User: What chemical problem does a nanobody face on the C-terminal domain of the RNA polymerase alpha subunit from a Planctomycetaceae bacterium?

Target: MGVRSLGDLTRTSEQELLTSKNFGETSLIEIRDMLHSKGLDLGQFAHERSEPEPSFDTSNMSPDEQALLDRPIADLNLSVRARKCMVRLGISTIGELARRSQDDLLECKNFGVTSLNEVREKLGQLNLKLRGD

Starting nanobody: QVQLQESGGGLVQAGGSLRLSCAASAADISNYNMGWYRQAPGKERAAAAAATPLGTTRAADSVKGRFTISRDNAKNTVYLQMNSLKPEDTAVYYCAARWFVDDEYDYWGQGTQVTVSS

A model of the two together, with the target as the first chain:
């Protein structure tokens, strides 16, 4: 069957083992139990044995979308209080702001619900949200 | 947080069409990149099509012109229209969601089987 290591087992599916000559359900149970004792599972990395198909870049945005996310945070015309939080968190572009959640922002000193609502309103004008909104 | 459920898979003859649906719940998908991935037997899971929140779509070269991703944010649902199906399109198809500025898809459906017979 060509399984020579514990790592091989994590990359071998149950179906592949069951199609092997001289391999039965009792052996599968023993292997599964042994893997579980080490915090592993049969075939949990089975996809790593396959040659990858060529993939396209699913992160591509249109030029207009990328330009929006690259705009400086100053374009939002935030209050001084909100802008200080942006500086503290290292947020310089609208895209960087959109990576943050409300919890990230609320941890800033002097940034509260009023500032959060301001940020949400300004992002909403661009059809954007904070993470998790 | 985002929960995804695919439907619409099945057996179809080569040259036929299917439309897959992915219903999202627990979160609004309007600011998520949505994707369809597929995994053929013995192969790695690979991207088939993706759509950004602002309407940009992409499709893998192997399916370009045959598969079209679309989204209906009001219904919180994403679709994959699959035309001119070939036996090599046989795979489990997964819906996936990624926060639009994130690098990785974190939310996945359980998958729906598509089988294309000769």
């Amino acid at each position: 069957m060509g399984v020579r290591s514990l790592g091989d087992l994590t990359r071998t599916s149950e179906q592949e083992l069951l199609t092997s000559k001289n391999f039965g359900e009792t052996s599968l149970i023993e292997i599964r139990d042994m893997l579980h004792s080490k915090g592993l599972d049969l075939g949990q990395f089975a996809h790593e044995r396959s040659e990858p198909e060529p993939s396209f870049d699913t992160s591509n945005m249109s030029p207009d979308e990328q330009a929006l996310l690259d705009r400086p945070i100053a374009d939002l015309n935030l209050s001084v209080r909100a802008r200080k939080c942006m500086v503290r968190l290292g947020i310089s572009t609208i895209g960087e702001l959109a990576r943050r959640s409300q919890d990230d922002l609320l941890e800033c000193k002097n940034f509260g619900v009023t500032s959060l609502n301001e940020v949400r309103e300004k992002l909403g004008q661009l059809n954007l949200k904070l993470r998790g909104d | 947080q985002v929960q995804l459920q695919e439907s619409g898979g099945g057996l179809v003859q080569a040259g036929g069409s299917l439309r897959l649906s992915c219903a999202a719940s627990a979160a609004d998908i309007s600011n998520y990149n949505m994707g369809w991935y597929r995994q053929a037997p013995g192969k790695e899971r690979a991207a088939a099509a993706a759509a950004t929140p602002l309407g940009t779509t992409r499709a893998a070269d192997s399916v370009k012109g045959r598969f079209t991703i679309s989204r209906d944010n009001a219904k919180n649902t994403v679709y994959l229209q699959m035309n001119s199906l070939k036996p090599e399109d046989t795979a489990v198809y997964y819906c996936a969601a990624r926060w639009f500025v994130d690098d990785e898809y974190d939310y996945w459906g359980q998958g729906t089987q598509v089988t294309v017979s000769s």

Model: The site's helices and loops mix greasy and charged side chains, so a binder must cover the former without stranding the latter away from water. Every structure and outcome here comes from prediction, with no binding measured. Numbering runs sequentially along each chain, without an antibody scheme. The starting design, our first lead, has no reliable docking position.

User: What does Ala59Leu do in CDR2?

Model: It ranks about level and is not kept. Neither version docks convincingly, so there are no contacts to compare.

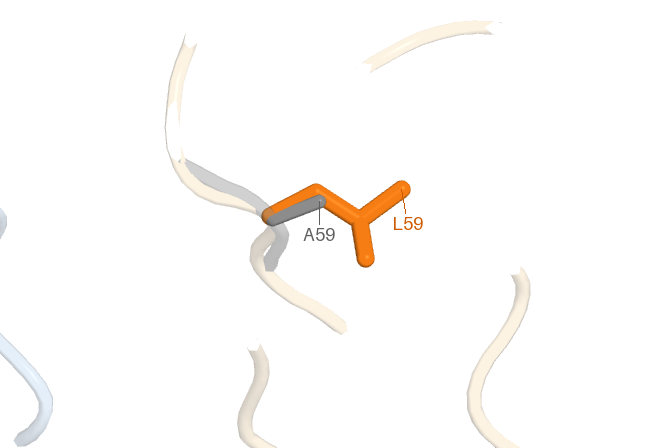
Ala59Leu, with no target residue close enough to draw; close-ups show old side chains gray, new ones orange and target residues blue. These views use one predicted model apiece and draw its polar contacts as dashes; some don't hold up in repeat predictions, and the text doesn't count them.

User: And Asn31Asp in CDR1?

Model: It ranks lower and is dropped. An amide becomes a negative charge, but without a dependable pose for either, the cause is unclear.

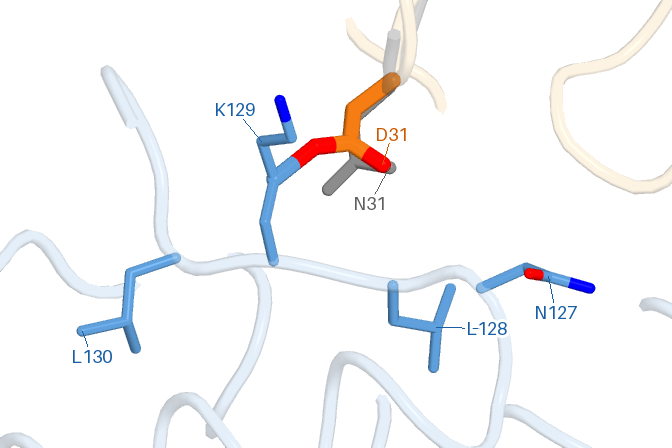
Asn31Asp with target residues Asn127 to Leu130.

User: What about Asn33Thr + Pro53Phe?

Model: The pair is predicted to stabilize the complex greatly and becomes the current lead. A defined pose emerges: Thr33 in CDR1 hydrogen-bonds to target Glu65, while Phe53 in CDR2 rests on target Glu65, Leu68 and Leu128. An aromatic ring plausibly suits those leucines, though this variant cannot apportion credit.

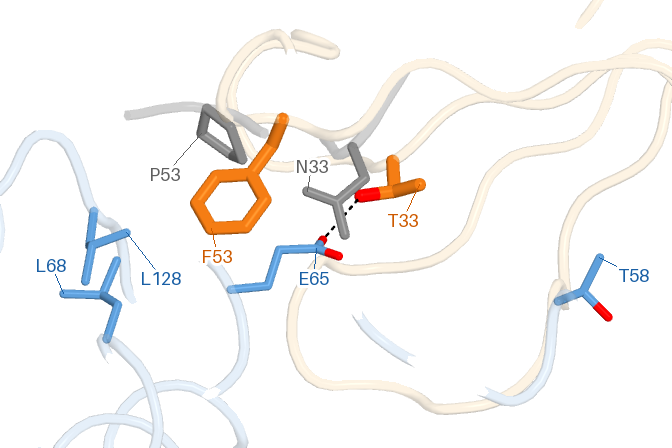
Asn33Thr + Pro53Phe with target Thr58, Glu65, Leu68 and Leu128.

User: How does Arg58Phe fare in CDR2?

Model: Predicted affinity increases, making this the current lead. The arginine lay against target Phe56; in a shifted pose, the phenylalanine meets target Asn60 and Met61. Binder Thr56 gains a hydrogen bond to target Glu65, while binder Tyr105 leaves target Thr58. An uncharged residue may sit more comfortably against this loop.

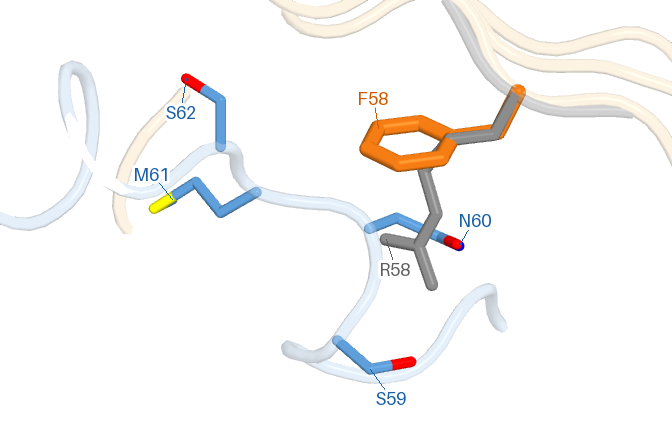
Arg58Phe with target residues Ser59 to Ser62.

User: What happens with Val101Arg in CDR3?

Model: It is expected to hurt badly and is discarded. The valine nestles among target Leu69, Gly95, Ala98 and Arg99, its backbone hydrogen-bonding to that arginine. The variant has no credible pose, probably because a long, charged side chain fits poorly in this compact, largely nonpolar spot.

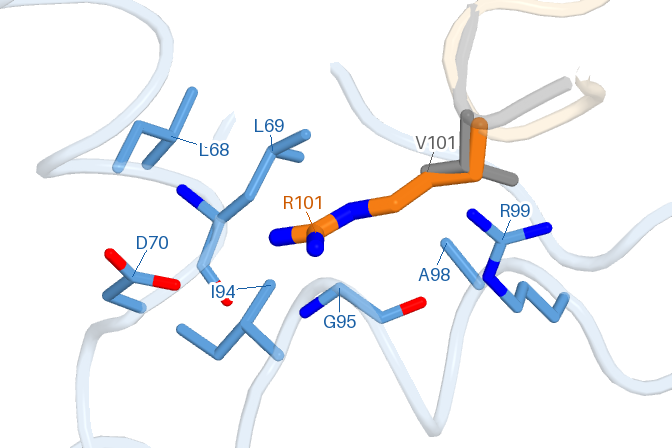
Val101Arg with nearby target residues, including Leu69, Gly95, Ala98 and Arg99.

User: And Asn31Tyr + Thr52Lys + Trp99Phe?

Model: This is inferior by the score, so the lead stands. Tyr31 touches target Leu128 and Lys129 but loses the asparagine's hydrogen bonds to the backbone of target Asn127 and Lys129. Lys52 in CDR2 trades a hydrogen bond with target Glu65 for bonds to the backbone of target Thr58 and Asn60.

Phe99 in CDR3 still covers target Lys129, Leu130 and Arg131, but lacks the ring NH to bond with target Ala98's backbone. The pose shifts, and binder Asp28 loses its salt bridge to target Lys129. No single change can be blamed.

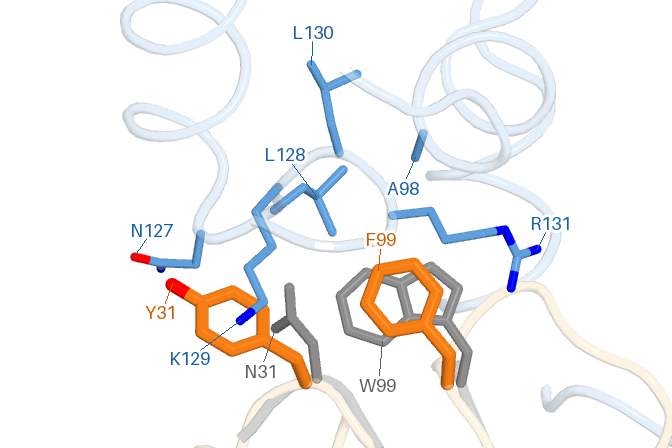
Asn31Tyr and Trp99Phe with target Ala98 and Asn127 to Arg131.

User: What does Phe58Gln do?

Model: The ranking is essentially unchanged, and the lead keeps phenylalanine. Glutamine contacts target Phe56 instead of Asn60 and Met61, and binder Thr56 loses its bond to target Glu65. The earlier gain may therefore owe more to removing arginine than to adding a ring.

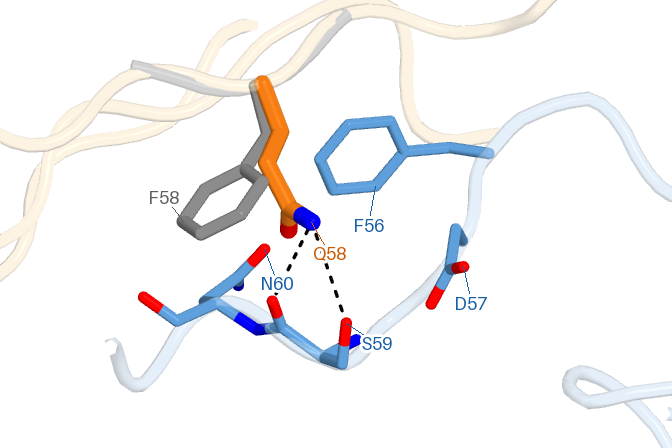
Phe58Gln with target Phe56, Asp57, Ser59 and Asn60.

User: How about Asn31Arg + Thr56Arg + Asp102His?

Model: Predicted affinity decreases sharply, and the set is rejected. In the lead, Asn31 bonds to the target backbone, Thr56 in CDR2 touches target Ser62 and bonds to Glu65, and Asp102 in CDR3 pairs with target Arg131. The variant no longer docks reliably. Added positive charge near target Lys129 and Arg131 could contribute.

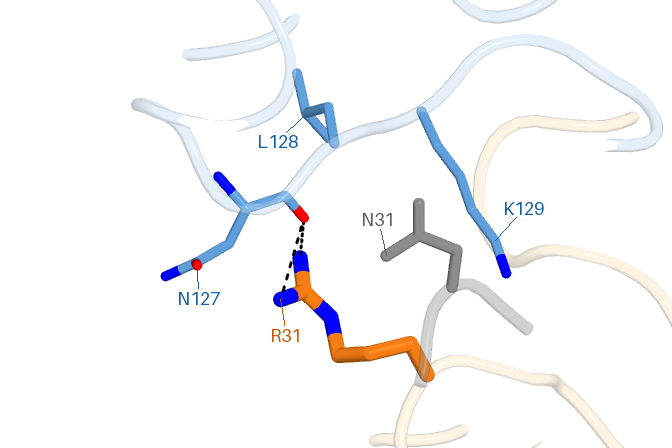
Asn31Arg with target Asn127, Leu128 and Lys129.

User: And the reversion Thr33Asn?

Model: It ranks about the same and is not adopted. Neither residue holds a lasting target contact here, although binder Arg38 gains a salt bridge to target Glu53. This suggests Phe53 supplied most of the earlier pair's benefit.

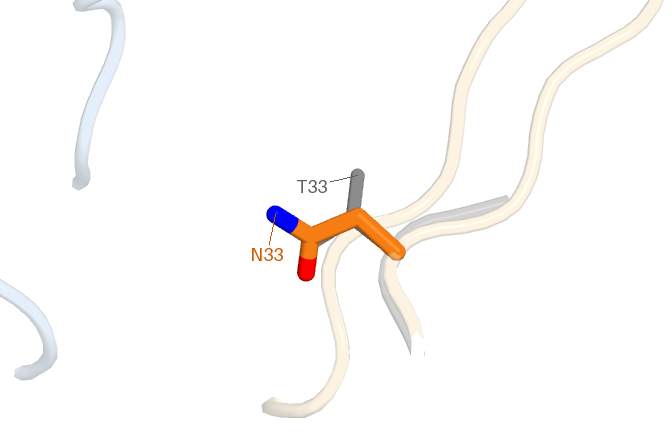
Thr33Asn, with no target residue near enough to draw.

User: What about Trp99Ser + Asp103Phe in CDR3?

Model: They are predicted to destabilize the complex severely, leaving the lead in place. No trustworthy pose remains. Asp103 only grazes target Ser55, Phe56 and Thr58, whereas Trp99 supplies broad packing and a hydrogen bond, so losing tryptophan is the likelier cause.

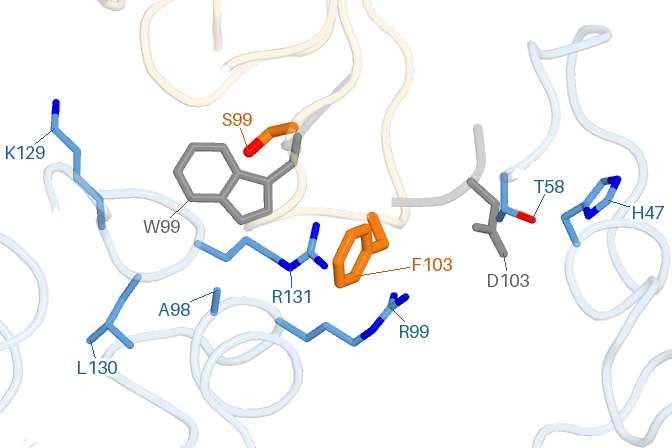
Trp99Ser + Asp103Phe with nearby target residues, including Thr58, Ala98, Lys129 and Arg131.

User: How does Thr33Asn + Ala59Leu + Phe100Met do?

Model: It is superior by the score, and all three enter the current lead. Asn33 still has no stable partner, and Leu59 just brushes target Phe56. In CDR3, Phe100 touched target Leu69, Ala98 and Leu128; Met100 keeps only Leu128.

Meanwhile binder Phe53 reaches target Leu69, and binder Leu54's backbone bonds to target Glu65, which binder Thr56 releases. Flexible methionine may let CDR2 settle, but its effect is not isolated.

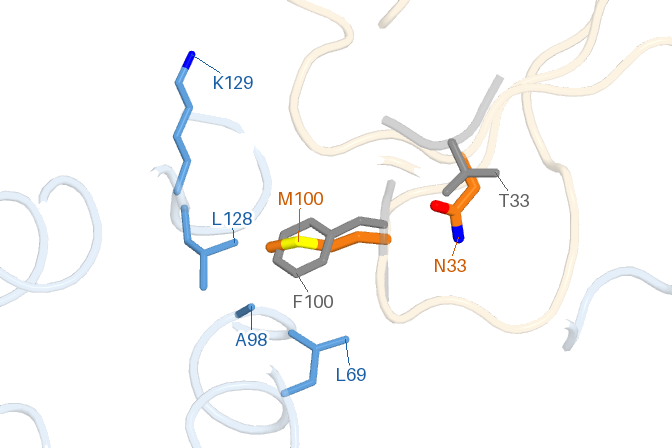
Phe100Met and Thr33Asn with target Leu69, Ala98, Leu128 and Lys129.

User: And Trp99Gln + Met100Phe + Val101Arg?

Model: This ranks far lower and is set aside. The pose shifts, with Gln99 only skimming target Ala98, Arg99 and Arg131. Phe100 leaves target Leu128 for the valine's former place, and Arg101 touches target Leu69 and forms a salt bridge with Asp70. That new charge pair apparently cannot repay the disrupted packing.

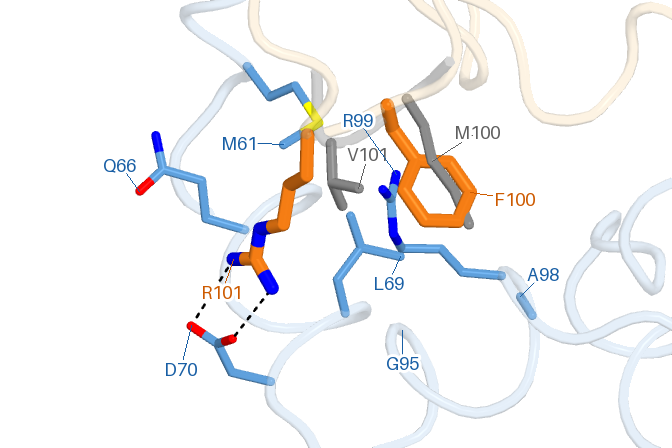
Met100Phe and Val101Arg with nearby target residues, including Leu69, Asp70, Ala98 and Arg99.

User: What does Val101Arg do alone on this lead?

Model: Predicted affinity decreases steeply, so valine stays. Its contacts with target Leu69, Gly95, Ala98 and Arg99 give way to an uncertain pose, again suggesting that arginine is too large or too charged.

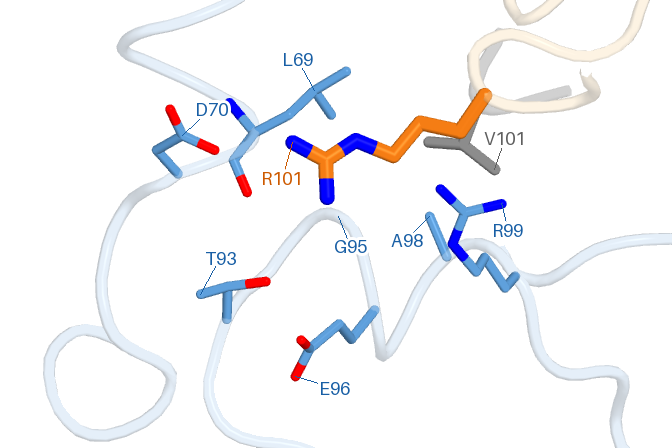
Val101Arg with nearby target residues, including Leu69, Gly95, Ala98 and Arg99.

User: And Asn31Arg alone?

Model: It is expected to hurt greatly and is not retained. Asparagine touches target Leu128 and bonds to the backbone on either side; with arginine, docking becomes unreliable. A short, neutral amide seems to suit this loop, consistent with the aspartate and tyrosine variants.

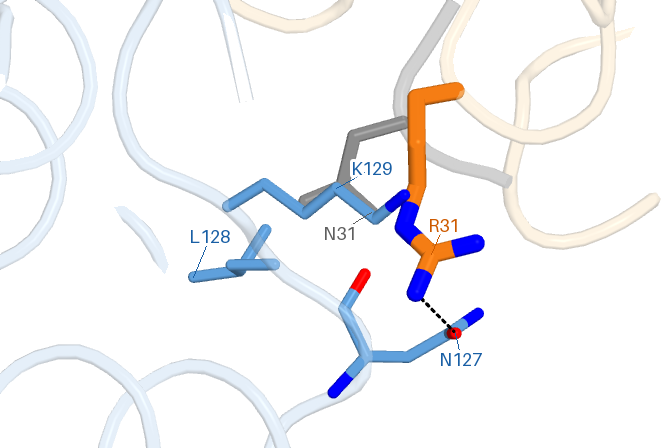
Asn31Arg with target Asn127, Leu128 and Lys129.

User: What about Trp99Gln by itself?

Model: It is far inferior by the score, so tryptophan stays. No convincing pose survives. Glutamine can donate a hydrogen bond, but presumably cannot replace the broad ring lying across target Lys129, Leu130 and Arg131.

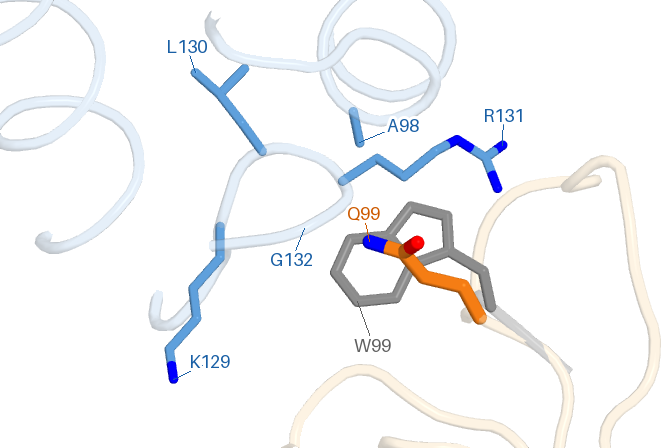
Trp99Gln with target Ala98 and Lys129 to Gly132.

User: And the reversion Phe53Pro?

Model: It is predicted to destabilize the complex strongly and is rejected. Phenylalanine spans target Glu65, Leu68, Leu69 and Leu128, while proline leaves the pose unresolved. Proline probably cannot cover those leucines, and it also constrains the backbone.

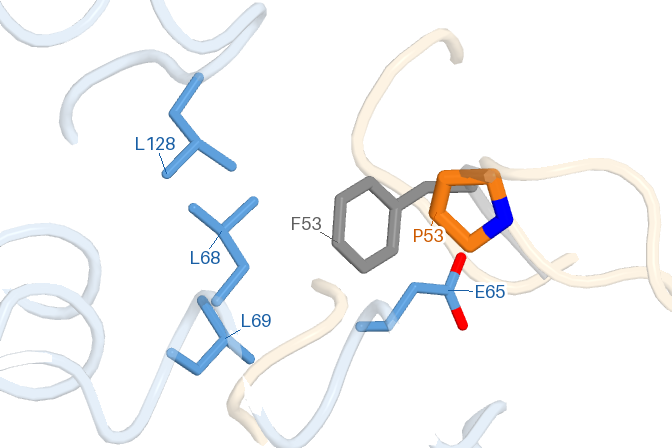
Phe53Pro with target Glu65, Leu68, Leu69 and Leu128.

User: How does Phe58Gln + Trp99Gln + Met100Phe fare?

Model: It ranks much lower, and the lead holds. In the lead, Phe58 meets target Phe56 and Asn60, Trp99 covers target Lys129 to Arg131, and Met100 touches target Leu128. The variant lacks a dependable pose, which Trp99Gln alone could explain.

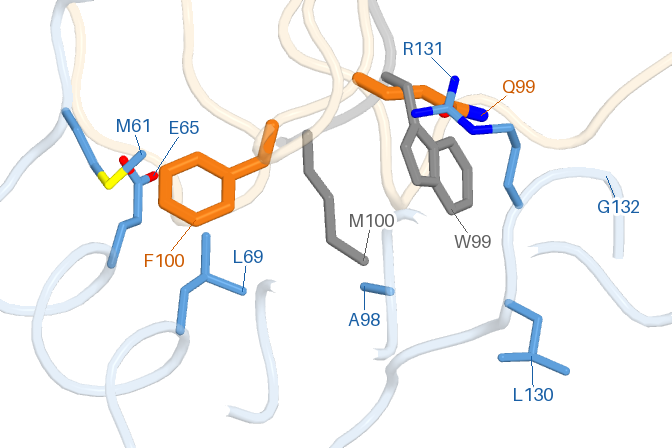
Trp99Gln and Met100Phe with nearby target residues, including Leu69, Ala98, Leu130 and Arg131.

User: Which design comes out best?

Model: The one carrying Pro53Phe + Arg58Phe + Ala59Leu + Phe100Met, with position 33 back to asparagine. It ranks far higher than the start, and its predicted interface is moderately confident.

Final nanobody: QVQLQESGGGLVQAGGSLRLSCAASAADISNYNMGWYRQAPGKERAAAAAATFLGTTFLADSVKGRFTISRDNAKNTVYLQMNSLKPEDTAVYYCAARWMVDDEYDYWGQGTQVTVSS

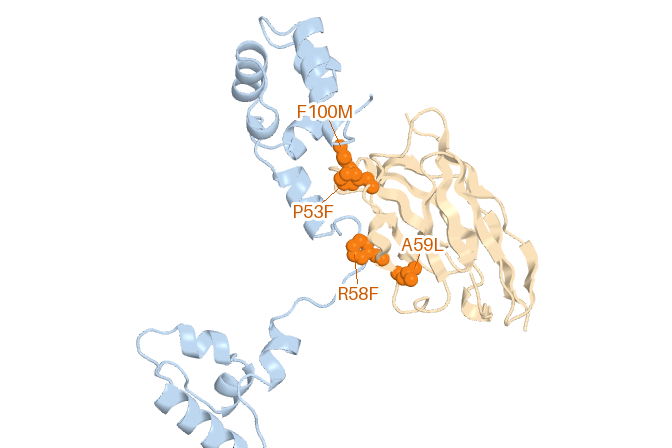
The final complex, with the target pale blue, the binder pale orange and side chains that differ from the start as orange spheres.

User: What does this target want from a binder?

Model: The predictions favor an aromatic ring at binder position 53 over target Leu68, Leu69 and Leu128, tryptophan at 99 across target Lys129 to Arg131, and compact valine at 101 beside target Gly95 and Ala98. They also favor asparagine at binder 31 for backbone hydrogen bonds and an uncharged residue at 58.

Around that core, binder Thr52 and Leu54's backbone bond to target Glu65, while binder Asp28 and Asp102 pair with target Lys129 and Arg131, though none is tested alone. Binder position 33 accepts threonine or asparagine, and Leu59 and Met100 are supported only in combination. The predictions argue against arginine at binder 31 or 101, proline at 53, and small or polar replacements for Trp99.